Mutating an antibody against chorismate mutase

The target was a chorismate mutase from Bacillota: MITVGIRGAITVEKNTKECIFASTKELVSEIMKQNNLKEQDIASIIFTATPDLDAAFPAAAVREMGLNEAALLDAVEMNVKSSMPRVIRVLMHVNVKEGFKPKHIYLKEAVKLRSDMFCKK

The starting binder was an antibody Fv: VH: EVQLVQSGAEVKKPGESLKISCKGSGYDFTANFLGWVRQMPGKGLEWMGIIFTSSGSTRYSPSFQGQVTISADKSISTAYLQWSSLKASDTAMYYCARNLGFFSDGDQLIWGQGTMVTVSS VL: DIQMTQSPSTLSASVGDRVTITCRASQSIKNYLAWYQQRPGKAPKLLIYKASTLQSGVPSRFSGSGSGTEFTLTISSLQPDDFATYYCQHELFVNNPITFGQGTKVEIK

The two are predicted to dock like this:
Amino acid sequence: MITVGIRGAITVEKNTKECIFASTKELVSEIMKQNNLKEQDIASIIFTATPDLDAAFPAAAVREMGLNEAALLDAVEMNVKSSMPRVIRVLMHVNVKEGFKPKHIYLKEAVKLRSDMFCKK
Amino acid sequence: EVQLVQSGAEVKKPGESLKISCKGSGYDFTANFLGWVRQMPGKGLEWMGIIFTSSGSTRYSPSFQGQVTISADKSISTAYLQWSSLKASDTAMYYCARNLGFFSDGDQLIWGQGTMVTVSS
Amino acid sequence: DIQMTQSPSTLSASVGDRVTITCRASQSIKNYLAWYQQRPGKAPKLLIYKASTLQSGVPSRFSGSGSGTEFTLTISSLQPDDFATYYCQHELFVNNPITFGQGTKVEIK
């Protein structure tokens, strides 16, 4: 068993609890689906939100999904000029078998932040 | 004031196509998930799938994967359930439901009134 | 997939009776279980969520209990409006399809 990091991001339509929760649930569920993860595989999830997303904590959305075992942390993203607005990012740490290849998940406008990947035909 | 209004009853023949609708009002359509539930005459409730209304991403129950198409048009706050070729076994009541399985409290869950679909020769 | 099994499938009762309906999950769903009431021709109505939390506007004669794999809906004193079909449903969506129990019909004796 080894520990692997999985990255992801999604844009949020509006700074509301409802939009933050919906986007967080979509992103986390897609990470879990594409990486074939169960709750017990997840050690921790670190969320960052851009400063314009302050209506709710992304971690609270994850608790509603029934993910109650993983350690969760919410943080504000560094306020870098020209950065994409209304972004939630995830760093998920998982315990998996050696040879696991993480699938990093970028959704909606956040697909533009995937600089370590390129689109394949 | 929050409502899901479904399209009217349908009487169809086997092999015909059909698209039924569910229009949301009184809330932010894009801040929610919308699900579809089938109930065959005299039978229980069956979850068919959901759509993440902001992104258009769908997730289907294994029993319904490839059998129906769930879609949405967020510009008119409307979700759809569609068959390309109806069977007599598709005769059922179809409900849409907001946030089925994702609510922080019960007030987030709203059901449509149902659409009866009858498929017979 | 998580299978939800209700018992009994049908029960006959009189007004004033105490009614108990059981729901069993094939694996632990913690307390992520909801109970619904459905009258003929109507959409389901949420009664209980998170196993034991009463939905607003639902009479206090309804209560829910249980955790893990076994859950109970209790109607302390059955009323005429309570003759309906009841469904349990797990709310634990993560990597599992949402599923309902097969239903329990409560009929007048």

The site was largely helical and rich in charge, with target residues E13, K14, E18, K25 and E26 facing the heavy chain. The light chain met E39 and a more hydrophobic patch made of M32, M65 and L67. Residues are numbered sequentially along each chain, without a standard antibody scheme.

Every structure and binding outcome here came from computation rather than experiment. Each mutant was made from the best design so far, the baseline, and compared with it.

1. Introducing heavy-chain D28N and S104N lowered predicted affinity sharply. In CDR-H1, D28 had formed a salt bridge with target K14, whereas the neutral asparagine only grazed that area. Position 104, in CDR-H3, went from no steady contact to brushing target E64. New hydrogen bonds to target E13, E18 and E26 appeared elsewhere, but heavy-chain K74 lost its salt bridge to E13. Losing two charge pairs plausibly outweighed the gains, though this mutant could not separate the two mutations.

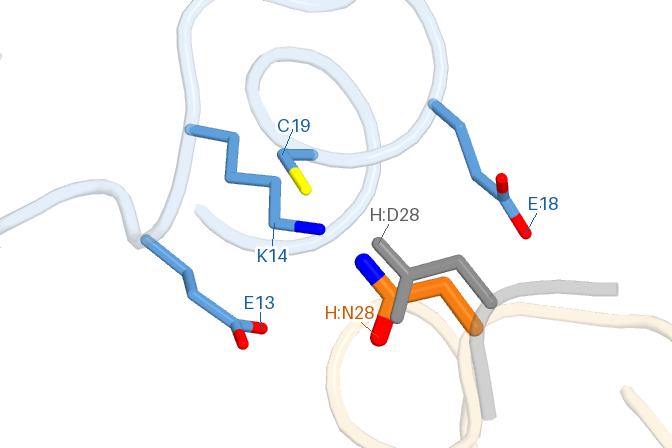
Heavy-chain D28N, with the old side chain in gray, the new one in orange, and target E13, K14, E18 and C19 in blue. Here and below, any dashes link polar atoms that lie close in one sampled model; the description keeps to bonds found in a majority of the models.

2. The modelled interface after heavy-chain A31I and light-chain V94A was far less stable. A31, in CDR-H1, had rested against target E18 and C19, while V94, in CDR-L3, had covered the hydrophobic patch. The mutant could not be placed reliably on the target, so its contacts were unknown. Crowding by isoleucine, poorer coverage by alanine, or both could have been responsible.

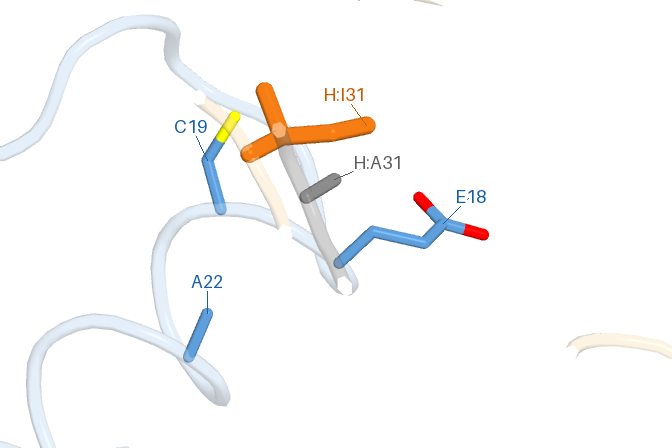
Heavy-chain A31I beside target E18, C19 and A22.

3. With heavy-chain A31V and L34I, the binder was predicted to bind much less strongly. Valine added a branched side chain where alanine had met target E18 and C19. L34, also in CDR-H1, had made no lasting contact, so any effect there was probably indirect. No dependable binding mode emerged, and neither mutation could yet be singled out.

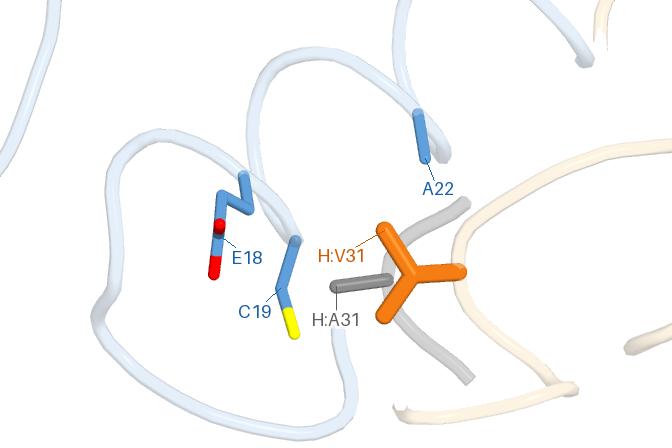
Heavy-chain A31V with target E18, C19 and A22.

4. When the binder took on heavy-chain A31K alone, the result was a large loss of predicted binding. Lysine might have been expected to pair with target E18, but the complex had no trustworthy arrangement. Alanine's fit against target E18 and C19 probably left too little room for a long side chain, whatever its charge.

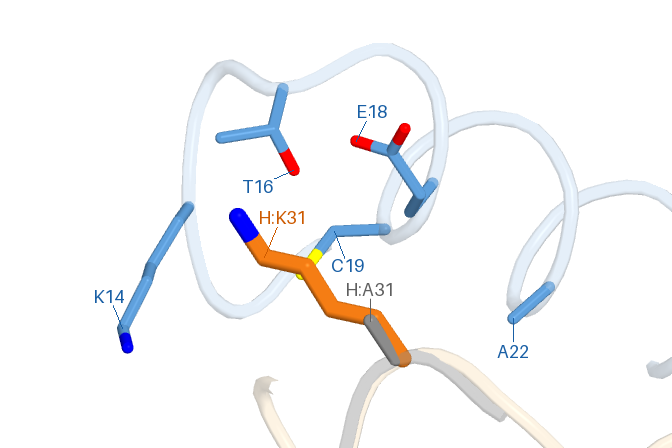
Heavy-chain A31K, laid onto the earlier design's pose, near target K14, E18, C19 and A22.

5. Heavy-chain F52L with S104I seemed to diminish computed affinity greatly. The ring of F52, in CDR-H2, had lain against target E26, while S104 had no regular partner. Leucine removed a flat packing surface, and isoleucine put hydrophobic bulk near the target's charged K25 and E64. Either could have hurt, but the mutant's placement was too uncertain to tell. The starting design remained the baseline.

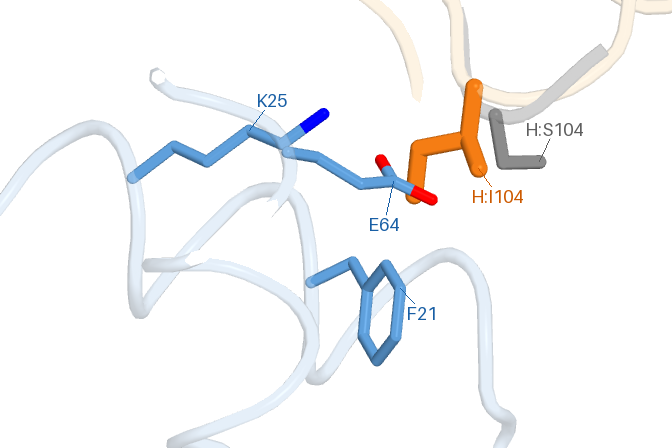
Heavy-chain S104I, laid onto the earlier design's pose, near target F21, K25 and E64.

6. Introducing heavy-chain T30V raised predicted affinity. This CDR-H1 threonine had only skimmed target E13, and valine settled against it. The two side chains are similar in shape, but valine has a methyl in place of the hydroxyl, which may have suited the carbon stretch of the glutamate better. This mutant became the baseline.

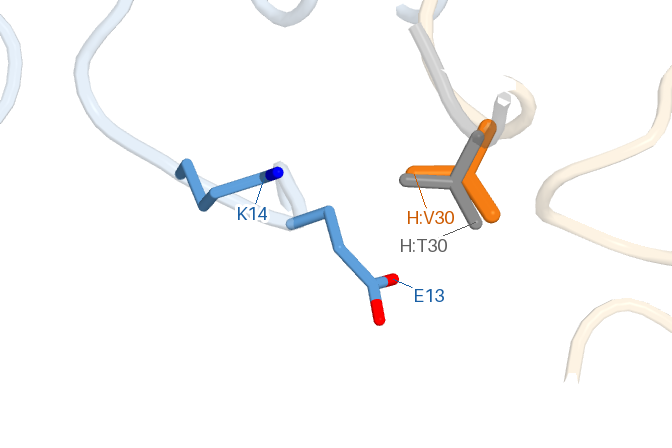
Heavy-chain T30V beside target E13 and K14.

7. After heavy-chain A31V alone, the interface was predicted to be far less stable. Alanine had again sat against target E18 and C19, and with valine the antibody had no well-defined position. Two extra methyl groups were thus enough, without the L34I of mutant 3. Taken with the isoleucine and lysine results, this suggested a tight size limit.

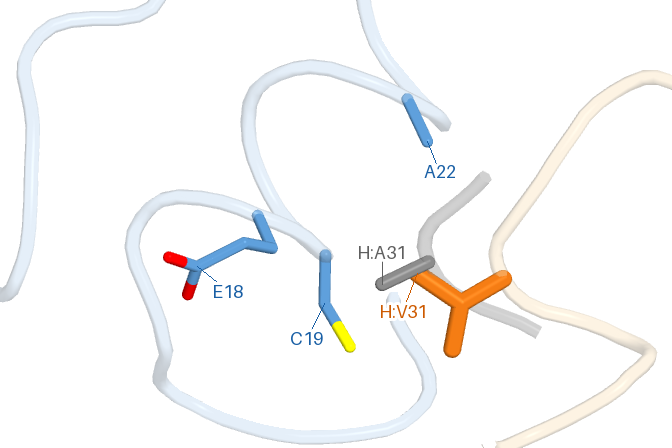
Heavy-chain A31V facing target E18, C19 and A22.

8. With light-chain V94I and N95G, the binder was expected to bind about as strongly as before. In this baseline V94 touched only target M32, and isoleucine extended to M65 and L67 as well. Glycine, however, gave up N95's packing against target M32 and its hydrogen bonds to the backbone of M32, K33 and L37. Light-chain Y32 also lost its hydrogen bond to target N68. The gains and losses may have cancelled, and neither mutation was kept.

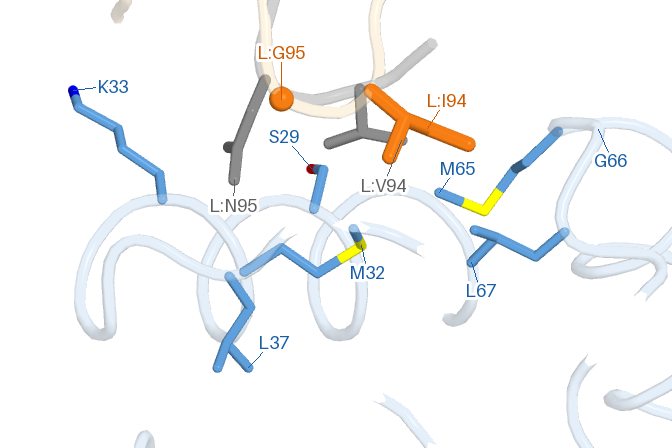
Light-chain V94I and N95G with target M32, K33, L37, M65 and L67.

9. When the binder took on heavy-chain F102W and light-chain K30L, predicted binding fell steeply. F102, in CDR-H3, had made a backbone hydrogen bond with target K25. K30, in CDR-L1, had formed a salt bridge with target E39 and a hydrogen bond to the backbone of G66. Leucine's side chain could supply neither, and tryptophan may have been too bulky, but without a reliable model of the complex the cause stayed open.

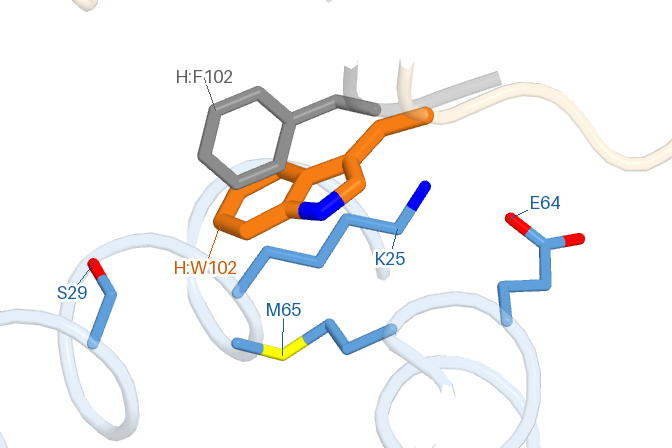
Heavy-chain F102W among target K25, S29, E64 and M65.

10. Heavy-chain L34I with light-chain V94L seemed to enhance modelled affinity. Leucine at 94 spanned target M32, M65 and L67, where valine had reached only M32. Position 34 still had no steady contact, and heavy-chain R59 no longer sat close to the like charge of target K33. Fuller coverage of the hydrophobic patch was a plausible explanation, although an indirect contribution from L34I could not be excluded. Both mutations entered the baseline.

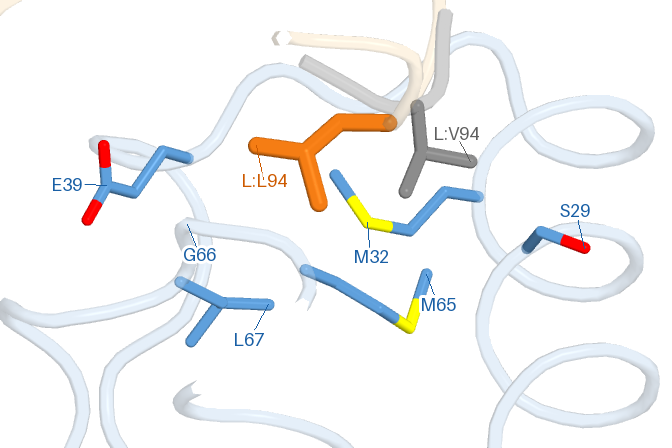
Light-chain V94L with target M32, M65, G66 and L67.

11. Introducing heavy-chain F102Y lowered predicted affinity. Phenylalanine had both leaned on target K25 and made a backbone hydrogen bond with it, while tyrosine hardly met it. Heavy-chain R59 also came close to target K33 again. The added hydroxyl may have shifted the loop enough to loosen its hold, and the baseline kept phenylalanine.

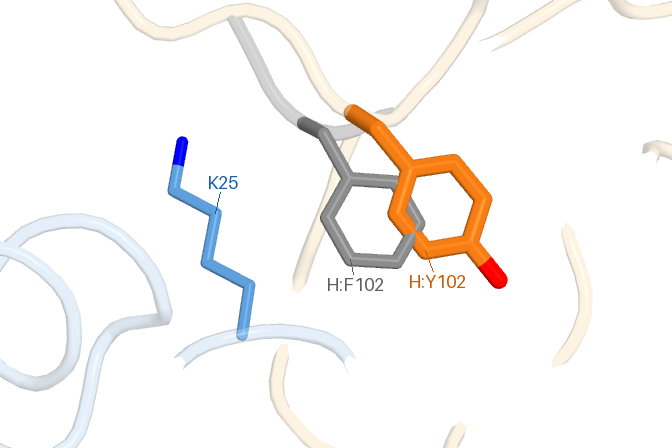
Heavy-chain F102Y beside target K25.

12. The computed interface after heavy-chain N32Y was more stable. This CDR-H1 asparagine had no consistent partner, but tyrosine reached target E18 and lay against it. Heavy-chain D28 also gained packing against target K14. The larger ring probably filled unused space along the helix, and the mutation was carried forward.

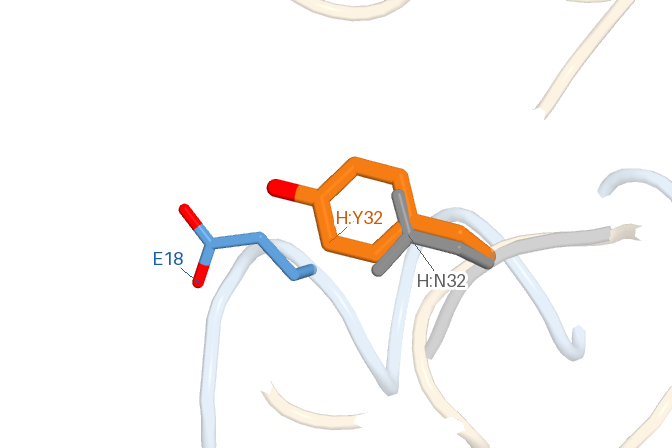
Heavy-chain N32Y beside target E18.

13. With heavy-chain S104N, the binder was predicted to bind about as strongly as the baseline. By now S104 both touched and hydrogen-bonded to target E64. Asparagine kept only the packing, and heavy-chain A31 lost contact with target C19, apparently at little cost. Serine stayed. The result also pointed to D28N as the likelier problem in mutant 1, although the baselines differed.

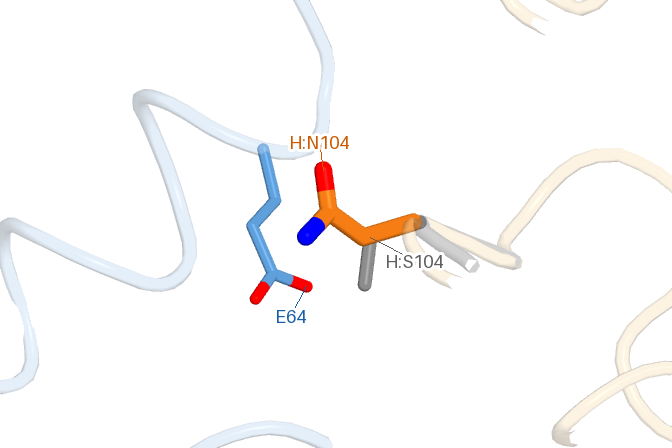
Heavy-chain S104N beside target E64.

14. When the binder took on heavy-chain F52N, the result was a large loss of computed binding. Asparagine stayed against target E26 and added a hydrogen bond to it, as did heavy-chain S57, while light-chain F93 gained contact with target M65. Heavy-chain A31 and F33 lost their packing against target C19 and K25, respectively. These mixed changes did not explain so large a drop. The aromatic ring may have supported the surrounding fit, which would also agree with mutant 5.

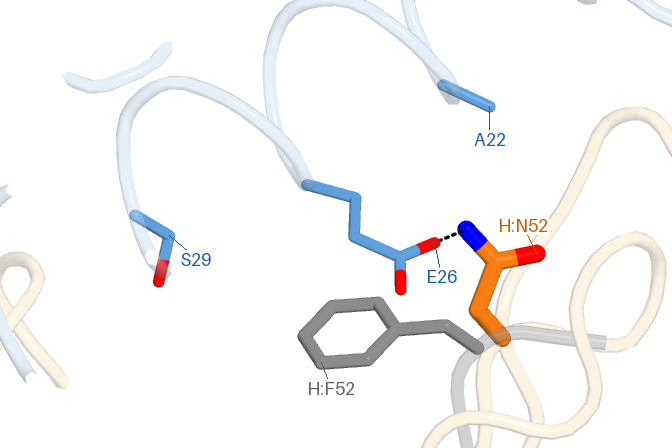
Heavy-chain F52N with target A22, E26 and S29.

15. Light-chain N95S seemed to leave predicted affinity intact. Serine preserved asparagine's hydrogen bond to the backbone of target L37 and added contact with target M32, while heavy-chain A31 lost touch with target C19. A smaller polar side chain apparently did much the same job, and the baseline was unchanged.

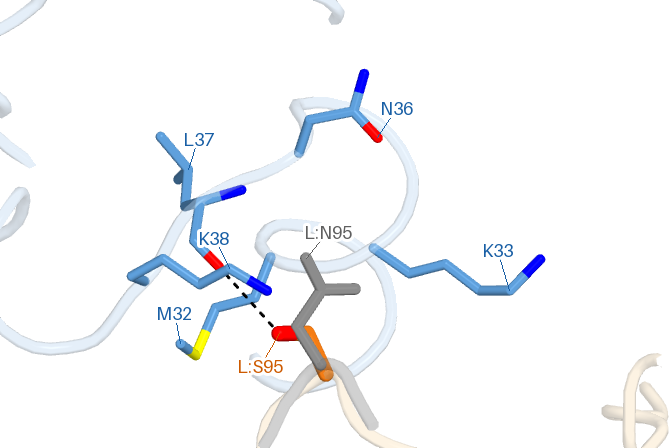
Light-chain N95S near target M32, K33, N36 and L37.

The best design was mutant 12, carrying heavy-chain T30V, N32Y and L34I together with light-chain V94L. Its interface was modelled with confidence, and its predicted binding was far better than that of the starting antibody.

Its sequence was: VH: EVQLVQSGAEVKKPGESLKISCKGSGYDFVAYFIGWVRQMPGKGLEWMGIIFTSSGSTRYSPSFQGQVTISADKSISTAYLQWSSLKASDTAMYYCARNLGFFSDGDQLIWGQGTMVTVSS VL: DIQMTQSPSTLSASVGDRVTITCRASQSIKNYLAWYQQRPGKAPKLLIYKASTLQSGVPSRFSGSGSGTEFTLTISSLQPDDFATYYCQHELFLNNPITFGQGTKVEIK

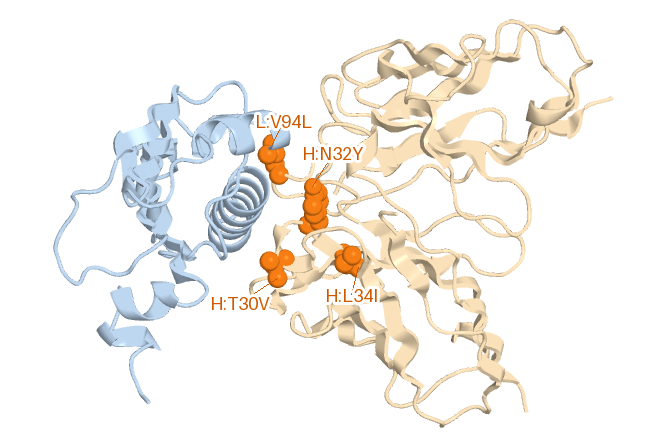
The whole final complex, with the target in pale blue, the binder in pale orange and the side chains that differ from the start as orange spheres.

Overall, the predictions favored adding packing while preserving charge pairs. On the heavy chain, that meant valine at 30 against target E13 and tyrosine at 32 against target E18, with a small alanine between them. Phenylalanine was preferred at heavy-chain 52 and 102, against target E26 and K25. At light-chain 94, leucine covered the hydrophobic patch, though its gain was seen only alongside heavy-chain L34I. Serine and asparagine served about equally at heavy-chain 104 and light-chain 95.

The predictions argued against enlarging heavy-chain A31 or replacing either of those phenylalanines, even with tyrosine at 102. They also favored keeping the salt bridges from heavy-chain D28 to target K14 and from light-chain K30 to target E39, although that evidence came from double mutants. Extra hydrogen bonds alone were a poor guide, since two of the large predicted losses came with new ones.